# Side-chain swaps in an antibody Fv against inorganic pyrophosphatase

The target is an inorganic pyrophosphatase from the Terrabacteria group, an enzyme that hydrolyses pyrophosphate to phosphate. The site is mostly loops, with a few strand residues.

Target sequence: MYDEAFWQLLTTLVGSSTINIDRPRGTAHPRYPDVIYPLDYGYLSGTTSGDGDGIDAWLGSQPERRINAILITVDLTKRDSEIKLLIGCTSQEQQTILAFHNRSANQSAILVERPARI

Starting Fv: VH: EVKLVESGGGLVQPGGSLKLSCAASGITFSDHWMSWVRQTPEKRLEWVAYITNKEGKTYYPDTVKGRFTISRDNAKNSLYLQMSSLRSEDTAMYYCARIQVRKGVPSYFDVWGAGTTVTVSS VL: DIQMTQSPSSLSASLGGKVTITCKASQDIQLSLAWYQHKPGKGPRLLIQYARFLQPDIPSRFTGSGSGRDYSFSISNLEPEDIAIYYCLQFHKGYTFGGGTQLEIK

Modelled complex:
Amino acid sequence: MYDEAFWQLLTTLVGSSTINIDRPRGTAHPRYPDVIYPLDYGYLSGTTSGDGDGIDAWLGSQPERRINAILITVDLTKRDSEIKLLIGCTSQEQQTILAFHNRSANQSAILVERPARI
Amino acid sequence: EVKLVESGGGLVQPGGSLKLSCAASGITFSDHWMSWVRQTPEKRLEWVAYITNKEGKTYYPDTVKGRFTISRDNAKNSLYLQMSSLRSEDTAMYYCARIQVRKGVPSYFDVWGAGTTVTVSS
Amino acid sequence: DIQMTQSPSSLSASLGGKVTITCKASQDIQLSLAWYQHKPGKGPRLLIQYARFLQPDIPSRFTGSGSGRDYSFSISNLEPEDIAIYYCLQFHKGYTFGGGTQLEIK
Repeated sequence: MYDEAFWQLLTTLVGSSTINIDRPRGTAHPRYPDVIYPLDYGYLSGTTSGDGDGIDAWLGSQPERRINAILITVDLTKRDSEIKLLIGCTSQEQQTILAFHNRSANQSAILVERPARI
Repeated sequence: EVKLVESGGGLVQPGGSLKLSCAASGITFSDHWMSWVRQTPEKRLEWVAYITNKEGKTYYPDTVKGRFTISRDNAKNSLYLQMSSLRSEDTAMYYCARIQVRKGVPSYFDVWGAGTTVTVSS
Repeated sequence: DIQMTQSPSSLSASLGGKVTITCKASQDIQLSLAWYQHKPGKGPRLLIQYARFLQPDIPSRFTGSGSGRDYSFSISNLEPEDIAIYYCLQFHKGYTFGGGTQLEIK
């Protein structure tokens, strides 16, 4: 089917980009001090998302920097939808990130997991 | 490759004025926030001013507020610093720098020029 | 205003050795700290952003750590090209540089 081609294109995009962490784990959101980043969060340099910045990415604890999943977000305040990449994230870290993006009635996300190898 | 080239430094008397320029290449200049940073003879680095991209909002520390004006010309890919009422403590190497910005929040300086020297002495 | 206290002001070490430089902020800066290398005739060079993340072209022998008010920067396996002045920068509220550390290799 087409799902392996999709994940391979994402792998190529990440491989040709730099992961730039600018919201380290444990730091507060710039506008919402009670919102603490549970993992390292940043973006892919040299890519473009809907807000003109690079594609957002979460970096987990696994040493292999494999794309494990994507998040698809909907934000009614901004009236947008974005993808966020989950790189090197364990299943537990994926659930932590999913919960982080589902804190509000006006913002929600779903997780699309990459199929396991074999 | 991003390149920032400062010019316009020189020797000036206290109370005088000077305008610095920074020519940018290798970027879409109008998309970037820009800053001036100076290094004193004592080798201290001090932030001097920054300007946002298209809206052109300006920010200064109290040490230069009212005496210095940062501006930009996006059509010429150029950043400027108009300095007035110069004092001996304004003697420094002046650097042009690009600000890394994420979702409207400024952070560190990621690209710098080589600087231009301003000497204020009688 | 956030004050930054950088120590030591100068440092001398042997080739192949390791050095550590510290910066202390007057308040919690939420990891909003960068490290710069500055050599004569050039602009400062960004080494580390957000306390611990190396720029892509910087060797892994450069490291950063810390949190809250207290931050450290280390260079291991010192090489002759590491002779420079090193600065921390806080960017949590406004911009404040540390006083700098001159590194010499003997």

Numbering runs sequentially along each chain and follows no antibody scheme. Binder residues are marked VH or VL. The target's site includes a loop stretch from T18 to R31, the segment D40 to Y43, and an acidic group of D51, D53 and D56. Structures and outcomes here are all computed, and none rests on a binding measurement. Each round is compared with the parent sequence, meaning the best design so far.

## Round 1: VH G104D

VH G104D underperforms in silico and is dropped. This CDR-H3 glycine has no stable contact with the target, and the aspartate variant cannot be placed reliably, so the contacts do not explain the decline.

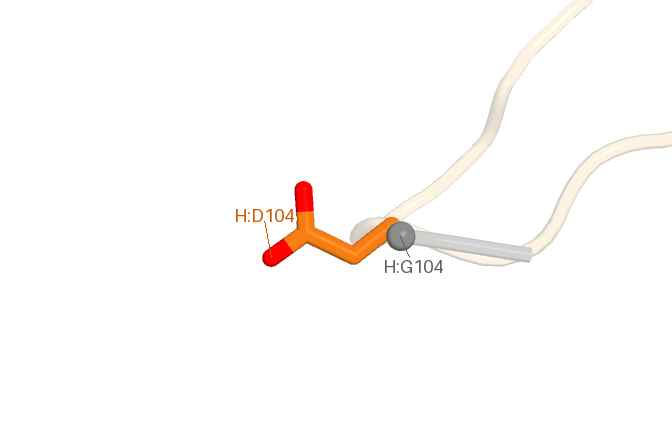
VH G104D, with the old side chain gray and the new one orange; target residues, blue in close-ups, are too distant to appear. These views use one predicted model apiece and draw its polar contacts as dashes; the discussion ignores those that don't recur across predictions.

## Round 2: VL Y50Q

VL Y50Q is predicted to be advantageous and enters the parent sequence. The CDR-L2 tyrosine lies against target D22 and P24, hydrogen bonding to the D22 backbone and to R23. Glutamine preserves all of this except the R23 bond. A slimmer polar group apparently suffices, though why it does better is unclear.

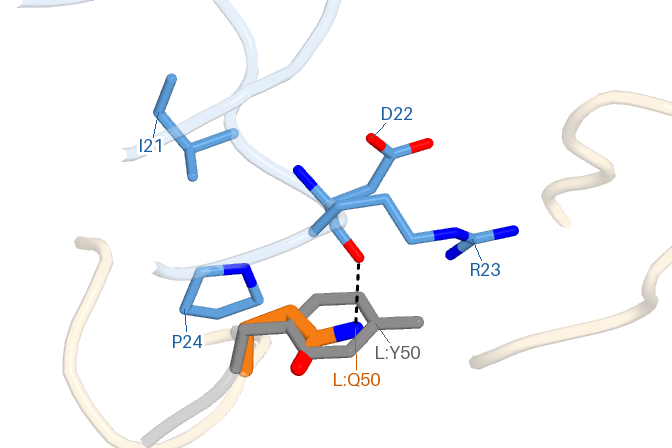
VL Y50Q beside target I21, D22, R23 and P24.

## Round 3: VH R102K

VH R102K is predicted to be severely damaging, so arginine stays. In CDR-H3 it forms salt bridges with target D22 and D56, hydrogen bonds to the G42 backbone, and rests against D22 and Y43. The lysine variant has no dependable binding geometry. Since the charge is unchanged, the likely requirement is arginine's broad guanidinium group, which can engage several partners at once.

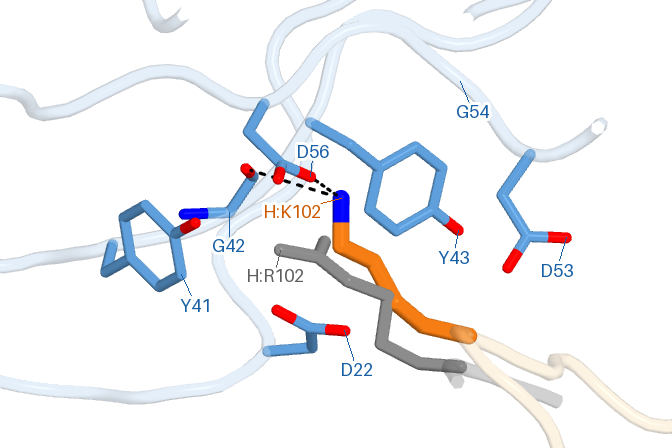
VH R102K with target residues including D22, G42, Y43 and D56.

## Round 4: VH K103N

With VH K103N, the design underperforms by a wide margin in silico and is discarded. This CDR-H3 lysine pairs with target D51 and D56, while its backbone hydrogen bonds to R31 and D53. The variant's placement is uncertain, but a short, neutral asparagine presumably cannot replace those salt bridges.

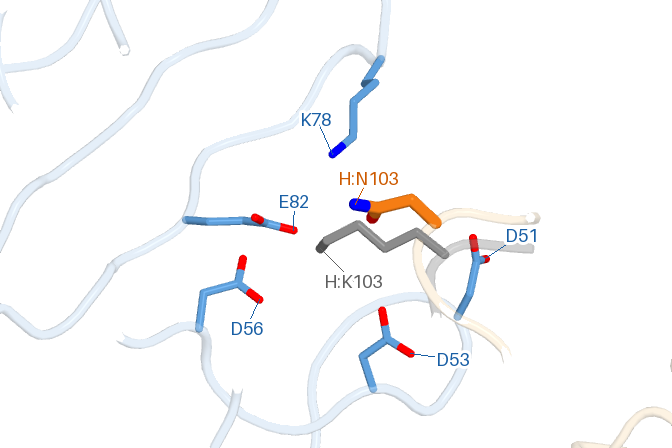
VH K103N among target D51, D53, D56, K78 and E82.

## Round 5: VH V101R

VH V101R is predicted to be highly damaging and is not kept. The valine makes no consistent target contact, and arginine yields no trustworthy complex. Extra positive charge might seem to suit an acidic site, but the larger side chain may disturb the shape of CDR-H3.

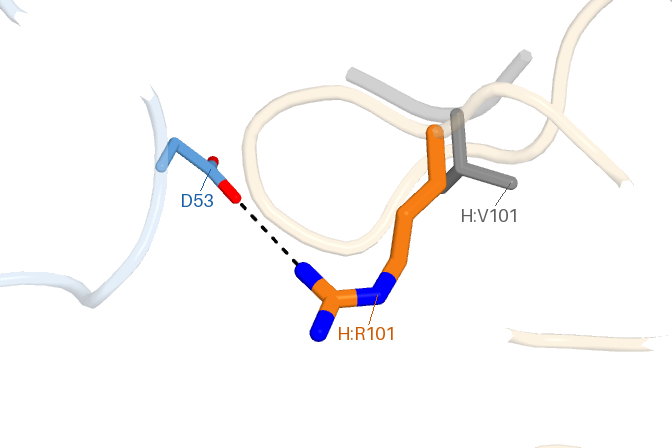
VH V101R near target D53.

## Round 6: VH G104R, VL R52D and VL F53L

Together, VH G104R, VL R52D and VL F53L greatly underperform in silico, and none is retained. In the parent sequence, VH G104 grazes target R31, VL R52 forms a salt bridge with target D40, and VL F53 covers target I21 and P24. The variant has no well-defined orientation. Turning D40's partner into an acid is a plausible cause, but the swaps cannot be separated here.

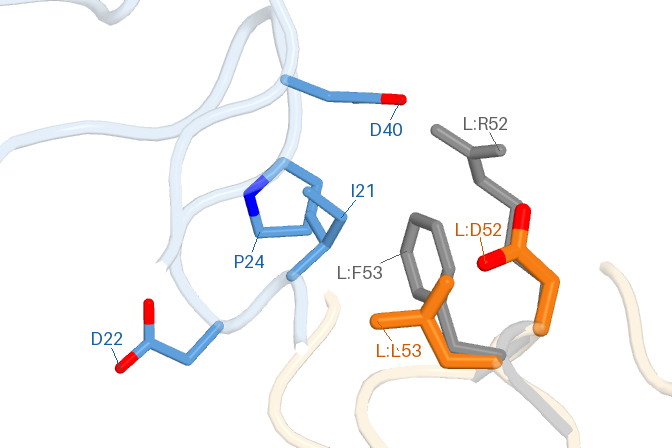
VL F53L and VL R52D overlaid on the earlier design's pose, with target I21, D22, P24 and D40.

## Round 7: VH G104D

VH G104D, now alongside VL Q50, is predicted to be strongly damaging and is dropped again. Glycine only brushes target R31, and the aspartate variant cannot be positioned with confidence. So faint a contact does not account for the loss.

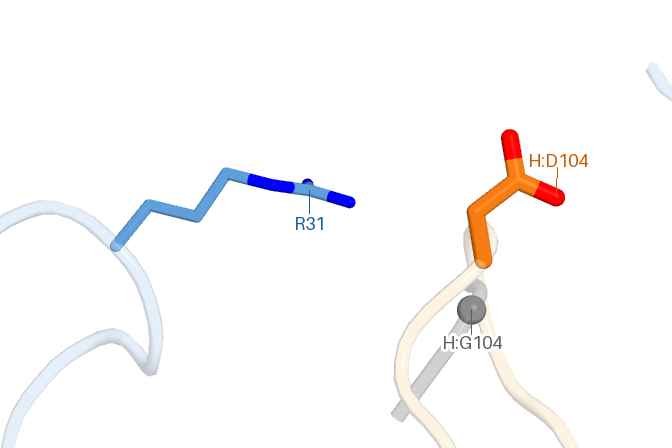
VH G104D beside target R31.

## Round 8: VH K103R, VH V105L and VL L31V

The combination of VH K103R, VH V105L and VL L31V underperforms heavily in silico, leaving the parent sequence unchanged. Each swap looks conservative, yet each alters a contact: VH K103 pairs with target D51 and D56, VH V105 sits on target P30, and VL L31 meets target P24 and T27. No reliable complex emerges. Shape probably matters somewhere in this set, though no single swap can be blamed.

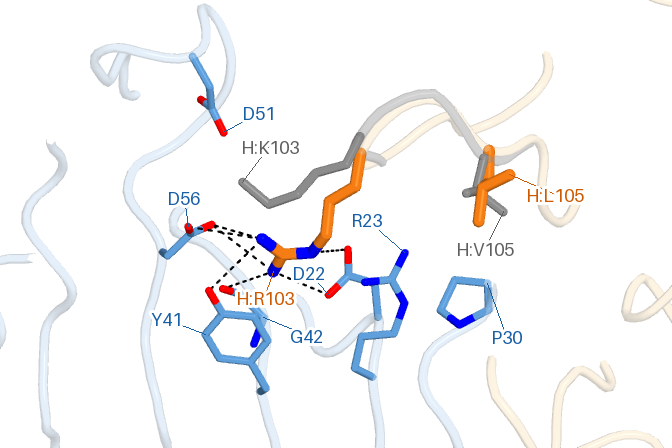
VH K103R and VH V105L with target residues including P30, D51 and D56.

## Round 9: VL L31R

VL L31R is predicted to be very damaging and is set aside. The CDR-L1 leucine leans on target P24 and T27, whereas the arginine variant finds no clear binding mode. A long, charged side chain may fit poorly against these small, uncharged residues.

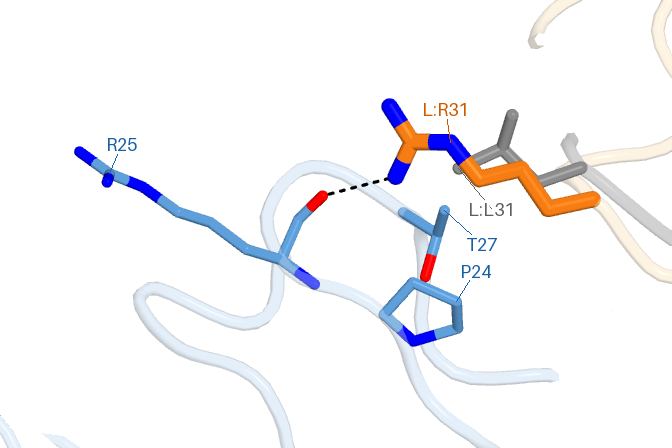
VL L31R facing target P24, R25 and T27.

## Round 10: VH Q100K, VH G104D and VL Q30N

VH Q100K, VH G104D and VL Q30N jointly outperform the parent sequence in silico, and all are carried forward. In CDR-H3, VH K100 keeps glutamine's hydrogen bond to target Y43 and also lies against that tyrosine, as lysine's long aliphatic stem allows. In CDR-L1, VL N30 retains the bond to the target A28 backbone and adds close contact with T27 and A28.

VH D104 only skims target R31, as glycine does. Because it underperforms alone, the other swaps may offset its cost or change its surroundings. Individual credit cannot be assigned.

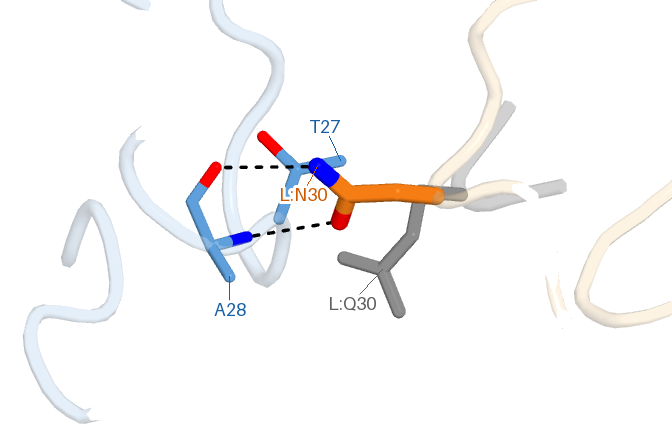
VL Q30N next to target T27 and A28.

## Round 11: VL F53D

VL F53D underperforms sharply in silico, so phenylalanine remains. The CDR-L2 ring's contact with target I21 and P24 gives way to aspartate hydrogen bonds with Y43 and S45, and the Fv shifts.

VH W33 now meets target R31, and VH K100 trades its Y43 hydrogen bond for a salt bridge with target D53. The VH K103 backbone bonds to target H29 in place of R31, and VH R102 stops packing against target D22. The new contacts apparently cannot replace a hydrophobic anchor.

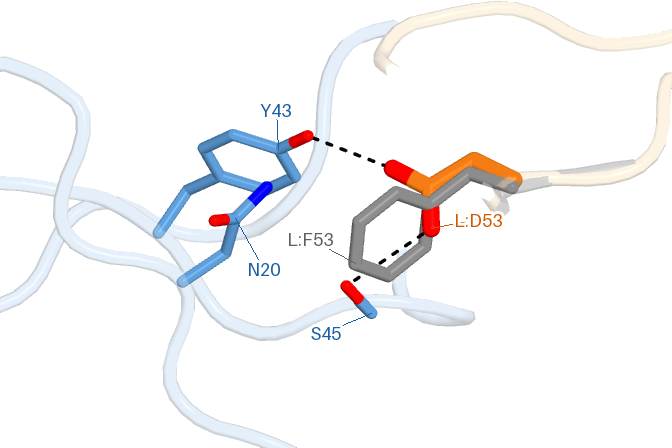
VL F53D with target N20, Y43 and S45, the old binder overlaid on the new pose.

## Round 12: VL F53L

On its own, VL F53L is predicted to be damaging and is not adopted. Leucine still reaches target I21 but contacts D22 instead of P24. Elsewhere, VH K100 again exchanges its Y43 bond for target D53, and VH R102 approaches the like-charged target R23. VH K103 loses its backbone bond to target R31, and VL N30 loses target T27. Hydrophobicity seems to do part of the job, with the ring needed to span I21 and P24.

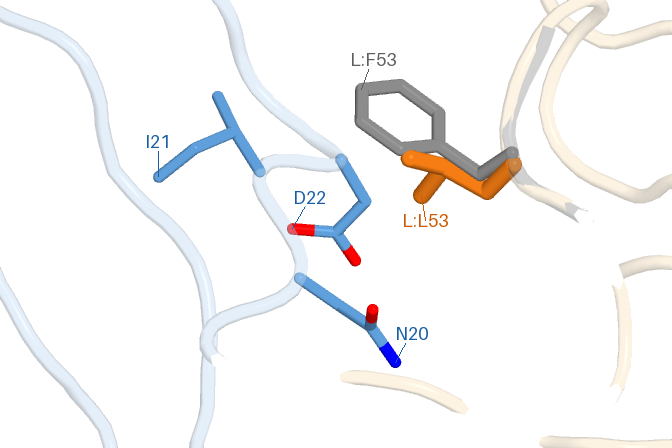
VL F53L with target N20, I21 and D22, the old binder overlaid on the new pose.

## Round 13: VH K57T

VH K57T is predicted to be tolerated, with essentially no change, and the parent sequence keeps lysine. Neither residue at this CDR-H2 position engages the target steadily, which fits a neutral result.

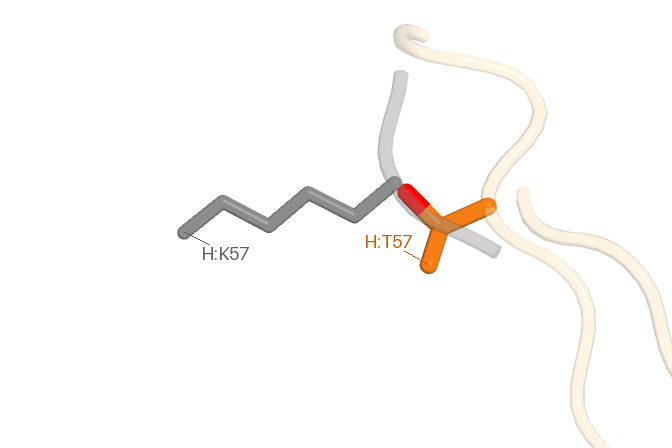
VH K57T, with no target residue near enough to draw.

## Round 14: VL L31I

With VL L31I, the design drastically underperforms in silico and is rejected. Leucine rests on target P24 and T27, while its isomer gives no convincing arrangement. Size and hydrophobicity are nearly equal, so isoleucine's branching next to the backbone may be the problem.

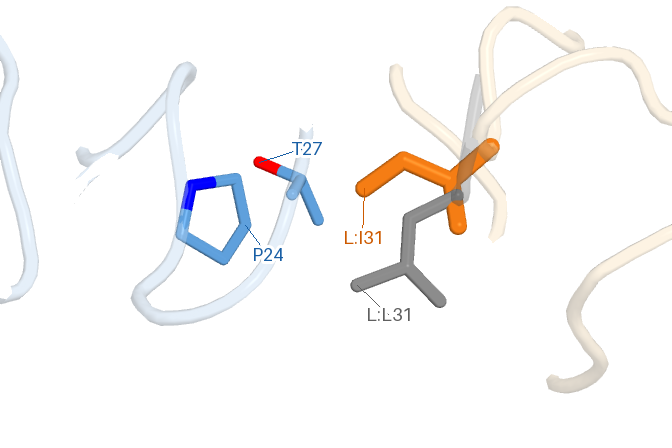
VL L31I beside target P24 and T27.

## Round 15: VL Q55R

VL Q55R outperforms the parent sequence in silico and is kept. The CDR-L2 glutamine has no persistent target contact, and arginine just reaches target N20. Added positive charge may suit this acidic protein, but the light contact itself explains little.

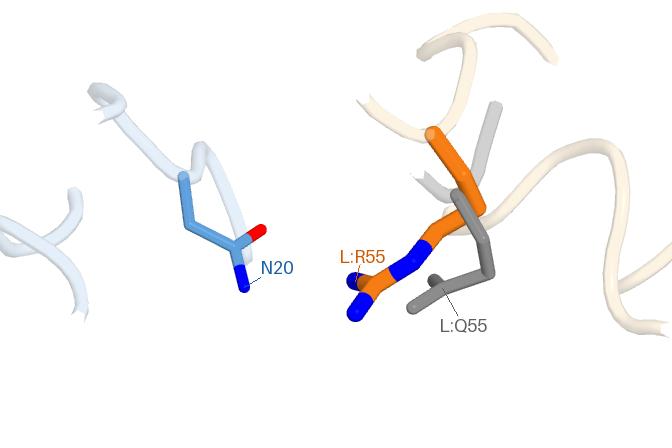
VL Q55R near target N20.

## Round 16: VL L31A

VL L31A is predicted to be advantageous and is carried forward. Alanine gives up leucine's packing against target P24 and T27, retaining only a glancing touch on T27, while VH K103 comes close to the like-charged target K78. Neither change obviously helps. Given the arginine and isoleucine results, one reading is that space is tight here and a small, unbranched side chain eases the fit.

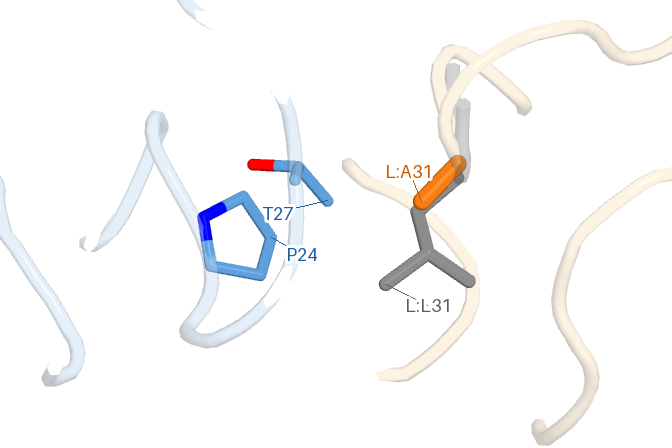
VL L31A beside target P24 and T27.

## The resulting design

The best design overall comes from round 16 and far outperforms the starting Fv in silico, with a confidently predicted interface. It carries VH Q100K and G104D, plus VL Q30N, L31A, Y50Q and Q55R.

Final Fv: VH: EVKLVESGGGLVQPGGSLKLSCAASGITFSDHWMSWVRQTPEKRLEWVAYITNKEGKTYYPDTVKGRFTISRDNAKNSLYLQMSSLRSEDTAMYYCARIKVRKDVPSYFDVWGAGTTVTVSS VL: DIQMTQSPSSLSASLGGKVTITCKASQDINASLAWYQHKPGKGPRLLIQQARFLRPDIPSRFTGSGSGRDYSFSISNLEPEDIAIYYCLQFHKGYTFGGGTQLEIK

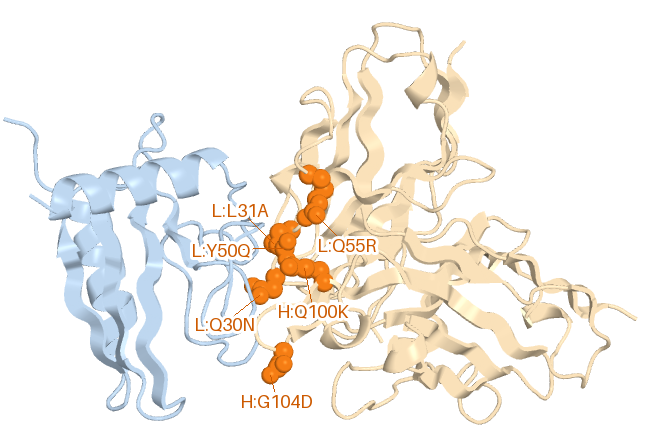
The final complex, with the target pale blue, the binder pale orange and side chains that differ from the start as orange spheres.

## What this target wants from a binder

The predictions favor precisely placed positive charges in CDR-H3: arginine at VH 102 for target D22, D56 and the G42 backbone, and lysine at VH 103 for target D51 and D56. Nearby, VH K100 engages target Y43, and VH V105 offers a small hydrophobic surface to target P30.

In VL, they favor an aromatic ring at 53 across target I21 and P24, glutamine over tyrosine at 50, alanine at 31 and arginine at 55. VL R52 pairs with target D40, while the amides of VL N30 and framework VL Q49 bond to the target backbone at A28 and I21, respectively. VH K100, VH D104 and VL N30 are supported only as a set.

The predictions argue against lysine at VH 102, asparagine at VH 103, arginine at VH 101, VH G104D alone, aspartate or leucine at VL 53, and arginine or isoleucine at VL 31. At this site, matching charge or hydrophobicity appears insufficient unless the side chain's shape also fits.